# A helical minibinder against a Sebaldella effector binding protein

The starting design was a 63-residue minibinder that laid two helices against its target, a transcription activator effector binding protein from Sebaldella, possibly a single domain of it.

Target: MKYEIVEIPTKTMAGISIRTTNENMQAVNDIGKLWEEFWNKNIFSFTENKKNNKMYGVYTNYEGDFTKPYDFYACCEVSSEGNNNDEFSVISVPESKYAKFSLRGNYDEAAEKLWNTIWETKLDRKYTYDFEVYHNDGNDPENLLLEIYVAVN

Starting design: MTRLQAMMTLQIMLSQFRIQVRLLRRQREENGGDEEEEERIISRYGRNLAERALRIIIEMLEQ

The two are predicted to dock like this:
Amino acid sequence: MKYEIVEIPTKTMAGISIRTTNENMQAVNDIGKLWEEFWNKNIFSFTENKKNNKMYGVYTNYEGDFTKPYDFYACCEVSSEGNNNDEFSVISVPESKYAKFSLRGNYDEAAEKLWNTIWETKLDRKYTYDFEVYHNDGNDPENLLLEIYVAVN
Amino acid sequence: MTRLQAMMTLQIMLSQFRIQVRLLRRQREENGGDEEEEERIISRYGRNLAERALRIIIEMLEQ
């Protein structure tokens, strides 16, 4: 699978978050619960000042690499101007270099394929910020664009 | 649409389960571990996923 090295400018994200780990599959429950909450509370609709209609999954605050605890955000990209909403967490994803992977399909198959490719690819990962971009780019759940960006040195 | 949103949520949750199963198995292969305990963990979170998915499906149908 091909990937691109890209420079991505600073992004501001607003949404909900959880601290989790991949150890013993804890992230299945935590991230699944977070995405269910994202939809049940209409976070996407209630996030003000969205820059686009995309959804983001952001991994950050790693205690090391993907085998250690990290924060996960289910969020939208927003204007850099403040949003003083107590129900939302706001983070800044700083300008950085990324390896960008993309695949079109349903998100179940696409995300698994992209993450497996990332782990099999020898990348000098920073483990600062990594993010998934769910483009939400049509009405066919079998034909949606997914991108994954992992920070690299 | 609400139904598309529910489908996307289900897809994301399923992907996370598959990803985590692969990570758990790779960690056992690299660091050693109890295969029976691994299967117990996979089964537990598979059941949890199924329960959560059913709630989303029911909510989708009630709209």

Helix 1 of the binder made most of the contacts, running from the target's Trp39 and Pro141, past Trp35, Tyr107 and the acidic Asp108 and Glu112, to Met25 and Trp119. Helix 2 lay along the target's Met25, Val28 and Glu36. All structures and binding outcomes here came from computer prediction, and none was measured in a laboratory. Each variant was made from, and compared with, the parent sequence, meaning the best design up to that point.

## The acidic patch and the middle of helix 1

R18K was predicted to bind better, and it became the parent sequence. The binder's Arg18 had touched the target's Asp108 and Glu112 but formed a salt bridge only with Asp108. Lys18 bridged both, while the binder's Arg22 gave up its own bridge to Glu112. The compact ammonium group may have sat more comfortably between the carboxylates than the broad guanidinium.

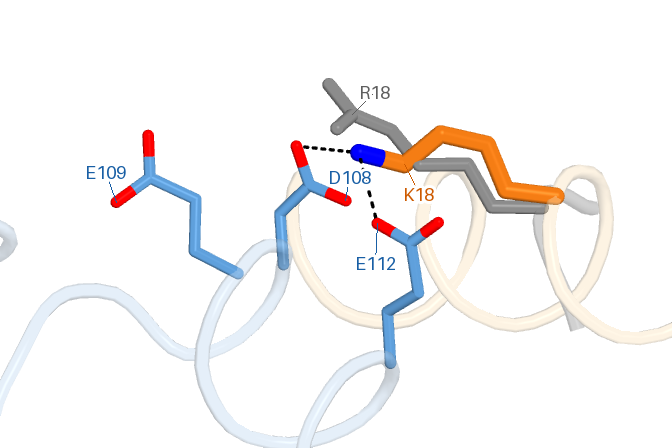
R18K beside the target's Asp108 and Glu112, with the old side chain in gray, the new one in orange and target residues in blue. Throughout, dashed lines are the polar contacts of just the one model drawn; the text counts only contacts that most of the models share.

Q16H+I19T ranked worse. His16 met the target's Ile31 as glutamine had. Ile19, however, had rested against the target's Glu112, Trp115 and Trp119, and threonine reached only Trp119. Reduced nonpolar cover over the tryptophans was a plausible cost, and new hydrogen bonds from the binder's Ser15 to the target backbone did not compensate.

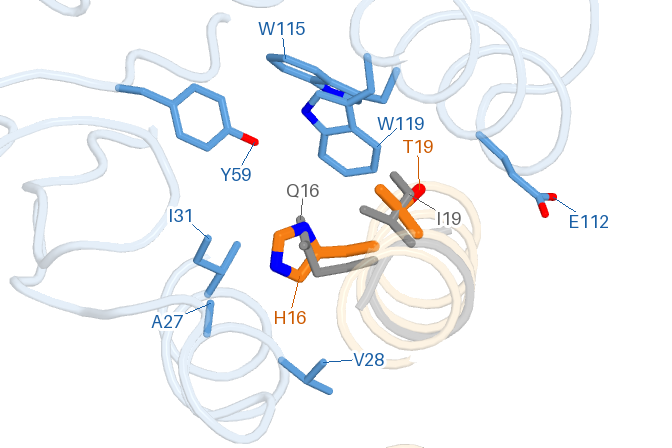
Q16H and I19T with the target's Ile31, Glu112, Trp115 and Trp119.

## The contacts around Glu36 and Asp108

With L4I+R52Q, the modelled interaction got weaker. Ile4 lost leucine's hold on the target's Asn139 and Pro141. Arg52 had hydrogen-bonded to the target's Asn29, lain against Lys33 and formed a salt bridge with Glu36, whereas neutral glutamine only grazed them. The binder's Glu59 also came near Glu36, a like charge. Either mutation could have been responsible.

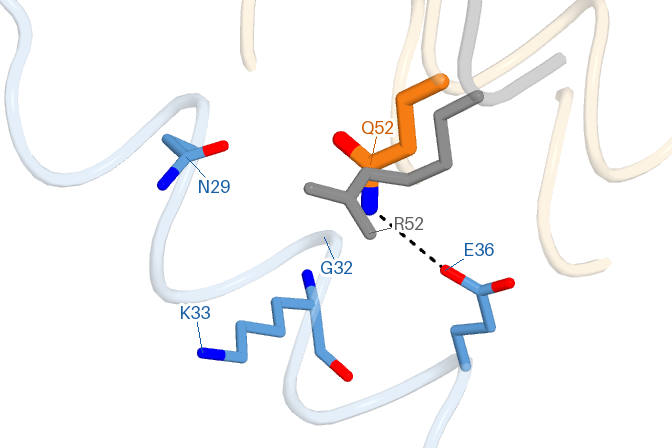
R52Q near the target's Asn29, Lys33 and Glu36.

K18Y+R52A was expected to reduce affinity. Tyr18 still leaned on the target's Glu112 but could not replace the salt bridges to that residue and Asp108, and Ala52 hardly reached the target's Glu36. Removing positive charge opposite both acidic sites probably explained the decline.

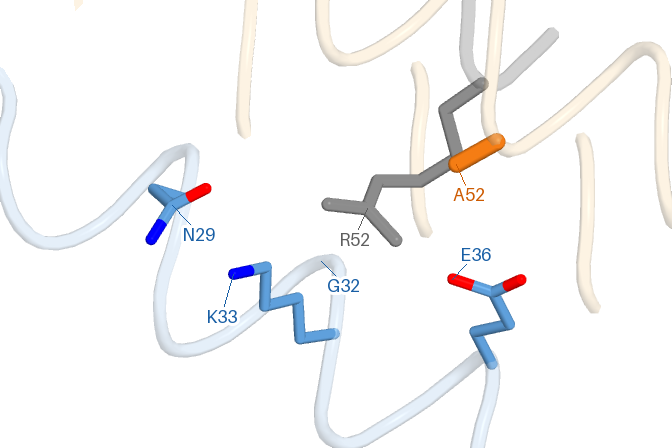
R52A facing the target's Asn29, Lys33 and Glu36.

Q11K+S15R ranked far worse, and the model could no longer place the binder reliably. In the parent sequence, Gln11 had hydrogen-bonded to the backbone of the target's Tyr107 and Pro141, and Ser15 had nestled against the target's Asp108. Long cationic side chains may not have fitted here despite the nearby acid, but there were no dependable new contacts to check.

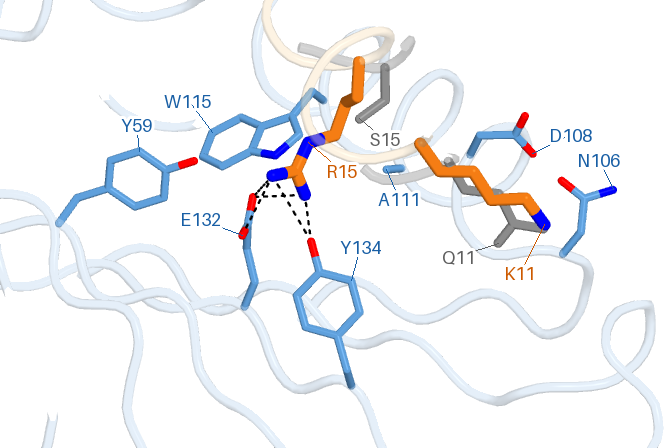
Q11K and S15R among the target's Asn106, Asp108, Ala111 and Tyr134.

## The N-terminal end and the target's aromatic residues

M1F was predicted to destabilize the complex. The binder's Met1 had lain on the target's Trp39, whereas phenylalanine went to the target's Phe44. The binder's Ala6, Ile56 and Glu59 gained contact with Trp39, but Gln5 lost it, Thr9 lost its hydrogen bond there, and Leu4 left the target's Asn139. The new aromatic contact apparently came at the expense of a better arrangement around Trp39.

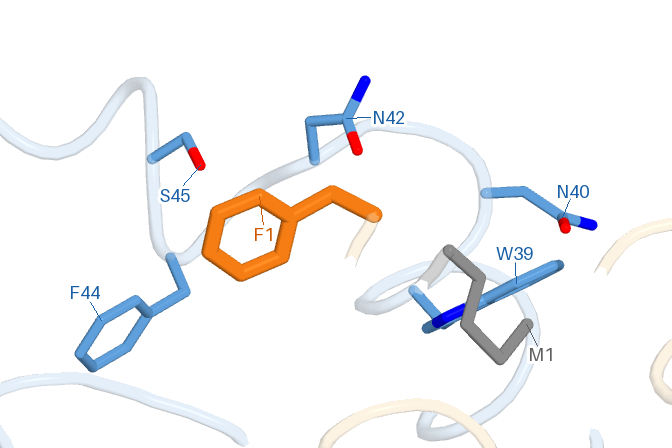
M1F with the target's Trp39 and Phe44.

I12M left the ranking essentially unchanged and was not kept. Methionine preserved isoleucine's contacts with the target's Trp35 and Tyr134 and added Tyr107. This aromatic surface seemed to accept either a branched or a flexible hydrophobic side chain.

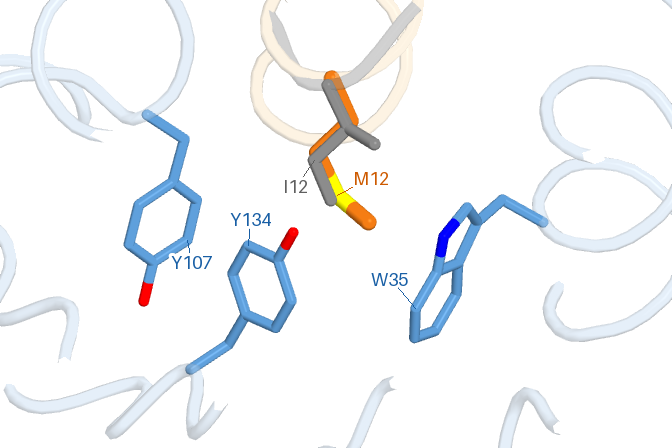
I12M against the target's Trp35, Tyr107 and Tyr134.

## Helix 2 and the center of helix 1

For Q16M+Y45V the modelled interaction got stronger, and both mutations entered the parent sequence. Met16 only brushed the target's Ile31 and its neighbors, where glutamine had made firmer contact. Val45 kept tyrosine's contacts with the target's Met25 and Val28 but dropped Asn29. A small nonpolar group may have suited that patch, although the contacts neither explained the gain nor showed which mutation produced it.

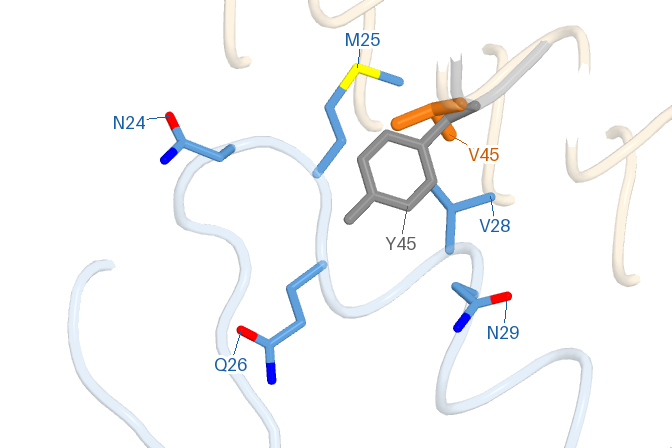
Y45V beside the target's Met25, Val28 and Asn29.

R52N+E59L was predicted to bind worse. Leu59 removed the binder's negative charge near the target's Glu36 but made almost no contact of its own. Asn52 lost arginine's salt bridge to Glu36 and its hydrogen bond to the target's Asn29. Relieving the repulsion seemingly did not repay those losses.

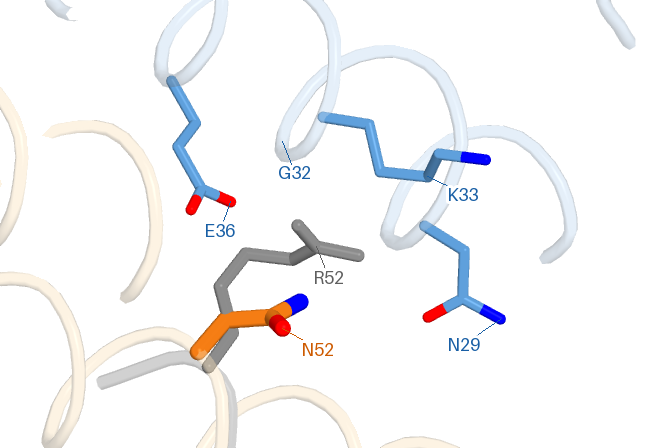
R52N near the target's Asn29, Lys33 and Glu36.

A large drop in affinity was expected for S15N+R52I. Asn15 kept serine's contacts with the target's Asp108 and added Ala111 and a hydrogen bond to the backbone of Glu112. Ile52 lay against the target's Gly32, Lys33 and Glu36 without arginine's polar bonds. The binder's Lys18 and Arg22 also lost packing, suggesting that the larger residue at 15 disturbed its neighbors.

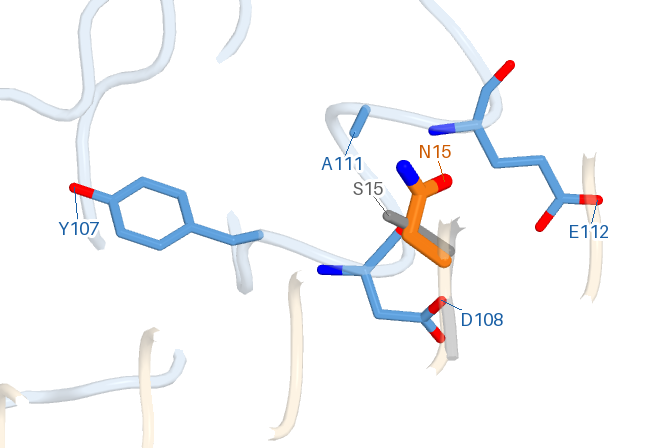
S15N with the target's Asp108, Ala111 and Glu112.

S15N+L24Q also ranked far worse, this time with the binder's Arg52 intact. Asn15 made the same added contacts, and Gln24 touched the target's Met25 as leucine had. The binder's Val21 left Met25, and Arg22 lost a salt bridge to the target's Glu120. Asparagine was the common factor in these two variants and the likelier cause, though it was never tested alone.

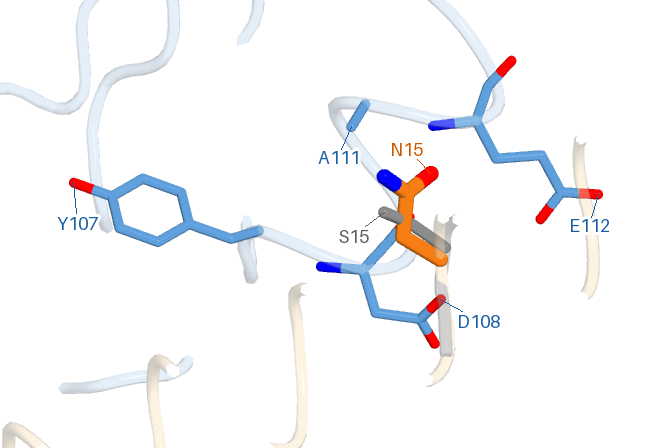
S15N beside the target's Tyr107, Asp108, Ala111 and Glu112.

## The surfaces near Glu36 and Met25

The prediction for Q5M+M13K was a less stable complex. Met5 rested on the target's Trp39 as glutamine had. Met13 had scarcely touched the target's Gly32, while Lys13 formed a new salt bridge with Glu36. The contacts did not account for the decline, though another cation may have added little at an acid already paired with the binder's Arg52.

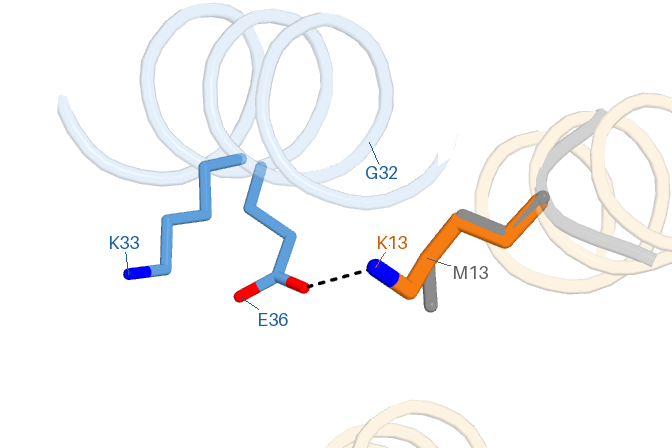
M13K near the target's Gly32, Lys33 and Glu36.

L23V+V45L was predicted to bind far worse and gave no trustworthy bound structure. The binder's Leu23 had contacted the target's Trp119, and Val45 the target's Met25 and Val28. Valine is shorter than leucine and less favorable in a helix, which might have mattered at 23. Bulk alone was a poor explanation at 45, which had earlier held tyrosine.

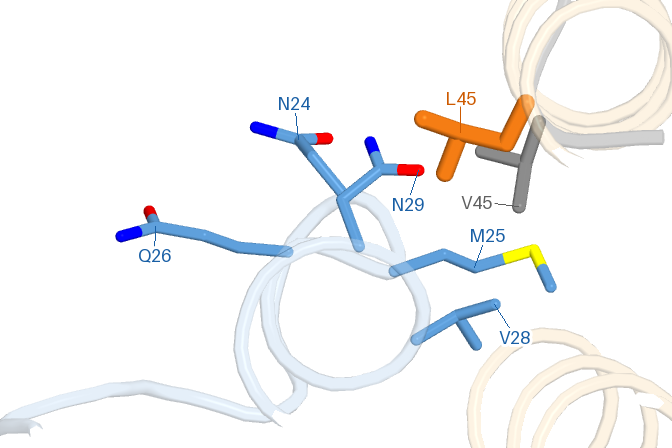
V45L with the target's Met25, Val28 and Asn29.

The modelled interaction got much weaker with Q20M+I56K, and the binder shifted on the target. Met20 retained contact with the target's Asn22, Met25 and Val28 but lacked glutamine's hydrogen bond to Asn22. Lys56 gave up isoleucine's packing on the target's Glu36 without forming a salt bridge. The lost hydrogen bond may have helped fix the binder's position, but the two effects could not be separated.

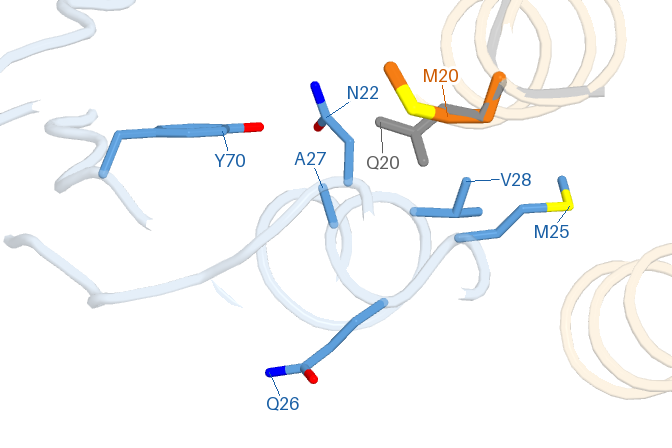
Q20M among the target's Asn22, Met25 and Val28.

## Along the length of helix 1

K18R+I41V ranked worse. Arg18 bridged the target's Asp108 and Glu112 as lysine had and added a hydrogen bond to the Asp108 backbone, while the binder's Arg22 lost its bridge to the target's Glu120. Val41 kept isoleucine's contacts with the target's Asn24 and Met25. The result agreed with the earlier preference for lysine, although the number of salt bridges at 18 could not explain it and valine may have contributed.

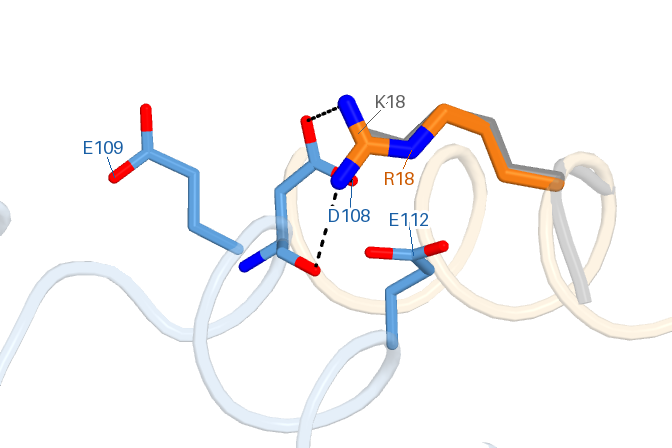
K18R beside the target's Asp108 and Glu112.

M7V+Q11E was predicted to bind about as well as the parent sequence and was set aside. Val7 settled on the target's Pro141, which methionine had only skimmed. Glu11 kept glutamine's packing and its hydrogen bond to the backbone of the target's Tyr107, but lost the bond to Pro141 and brought a like charge near Glu142. A small gain and a small loss may have cancelled.

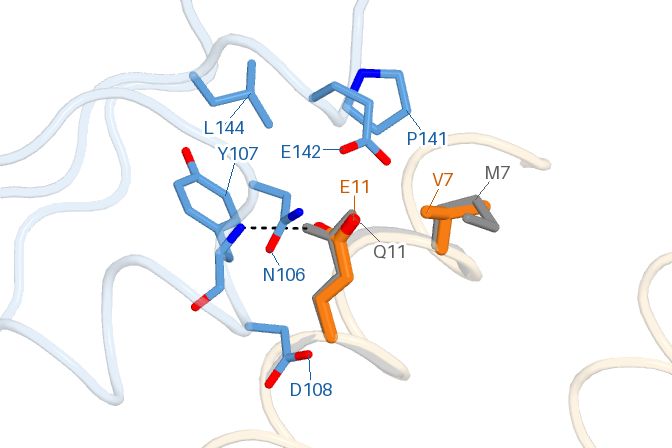
M7V and Q11E with the target's Tyr107, Pro141 and Glu142.

M16Q+L24A was expected to enhance affinity and became the parent sequence. The restored Gln16 again lay against the target's Ile31. Ala24 gave up leucine's contact with the target's Met25, while the binder's Ile42 gained one. Trimming position 24 may have let helix 2 settle closer, though neither mutation was isolated. The result also hinted that Val45 had driven the earlier gain from Q16M+Y45V.

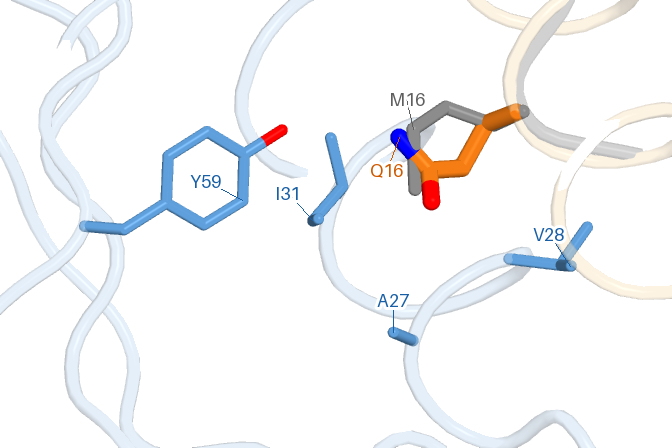
M16Q near the target's Ala27, Val28, Ile31 and Tyr59.

L23K was predicted to destabilize the complex. Lysine touched the target's Phe66 and Trp119 just as leucine had, so the partners alone did not explain the result. A charged side chain was probably a poorer match for these rings, since partly burying it costs favorable interactions with water.

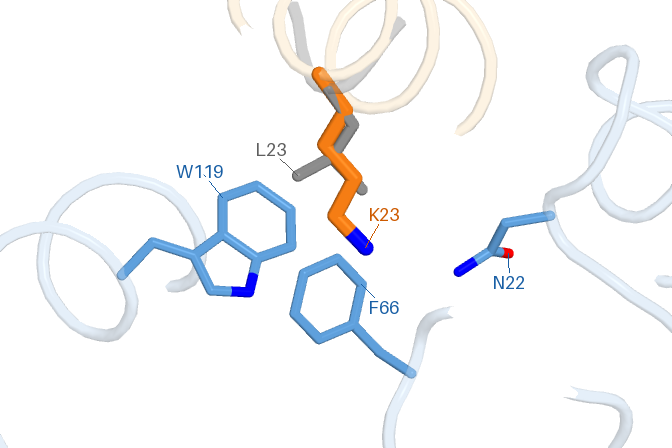
L23K with the target's Phe66 and Trp119.

S15I+Q27R ranked far worse. Ile15 spread over the target's Tyr107, Asp108, Ala111 and Tyr134 but lost the hydrogen bond from its own backbone to Asp108. The binder's Gln11 left Asp108, and Lys18 lost its bridge to the target's Glu112. Arg27, like glutamine, remained at the fringe near the target's Phe66 and Thr67. Crowding at 15 was again the more plausible cause.

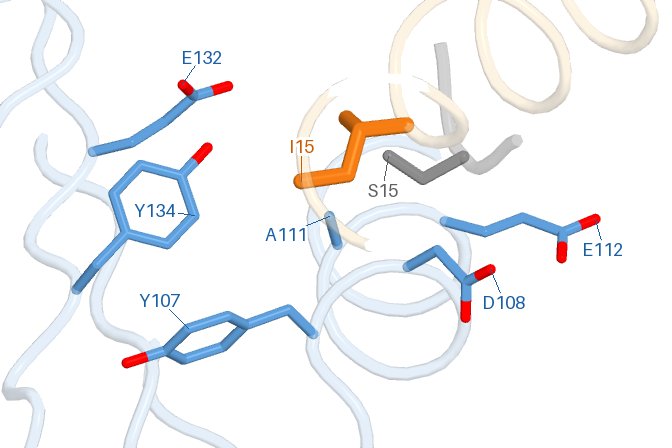
S15I among the target's Tyr107, Asp108, Ala111 and Tyr134.

## The resulting interface

The best design carried R18K+L24A+Y45V, with position 16 back at glutamine. It was predicted to bind far better than the starting design, and its interface was modelled with confidence.

Final design: MTRLQAMMTLQIMLSQFKIQVRLARRQREENGGDEEEEERIISRVGRNLAERALRIIIEMLEQ

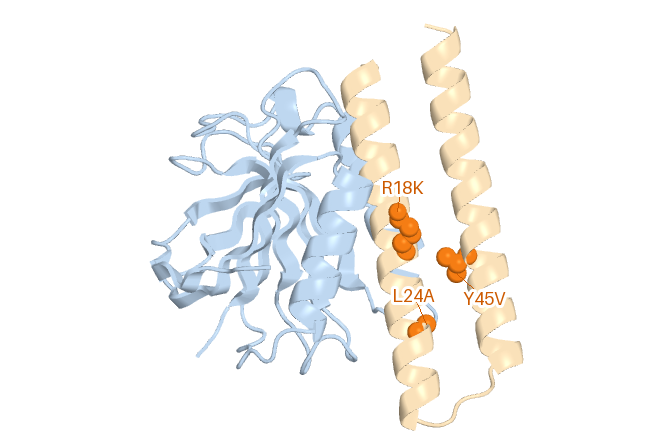
The whole final complex, with the target in pale blue, the binder in pale orange and the side chains that differ from the start as orange spheres.

The predictions favored positive charge at particular places on the binder: lysine at 18, facing the target's Asp108 and Glu112, and arginine at 52, facing Glu36. They also favored a small serine at 15. Every variant with a larger residue there ranked far worse, and every one lacking Arg52 ranked lower, although all carried a second mutation.

The target's aromatic residues were best met by nonpolar binder side chains: Met1 at Trp39, isoleucine or methionine at 12 against Trp35 and Tyr134, Ile19 at Trp115, and Leu23 at Phe66 and Trp119. Around the target's Met25, the favored combination was a small Ala24 and Val45 alongside Phe17, Val21, Ile41 and Ile42. The binder's Gln11 and Gln20 supplied hydrogen bonds to the target's backbone and to Asn22, respectively, though glutamate was tolerated at 11 when paired with Val7.

The predictions argued against bulk at binder position 15, loss of charge at 18 or 52, phenylalanine at 1 and lysine at 23. Added contacts were no guarantee of a better ranking, and the favored design kept its charges paired and its nonpolar side chains sized to the space available.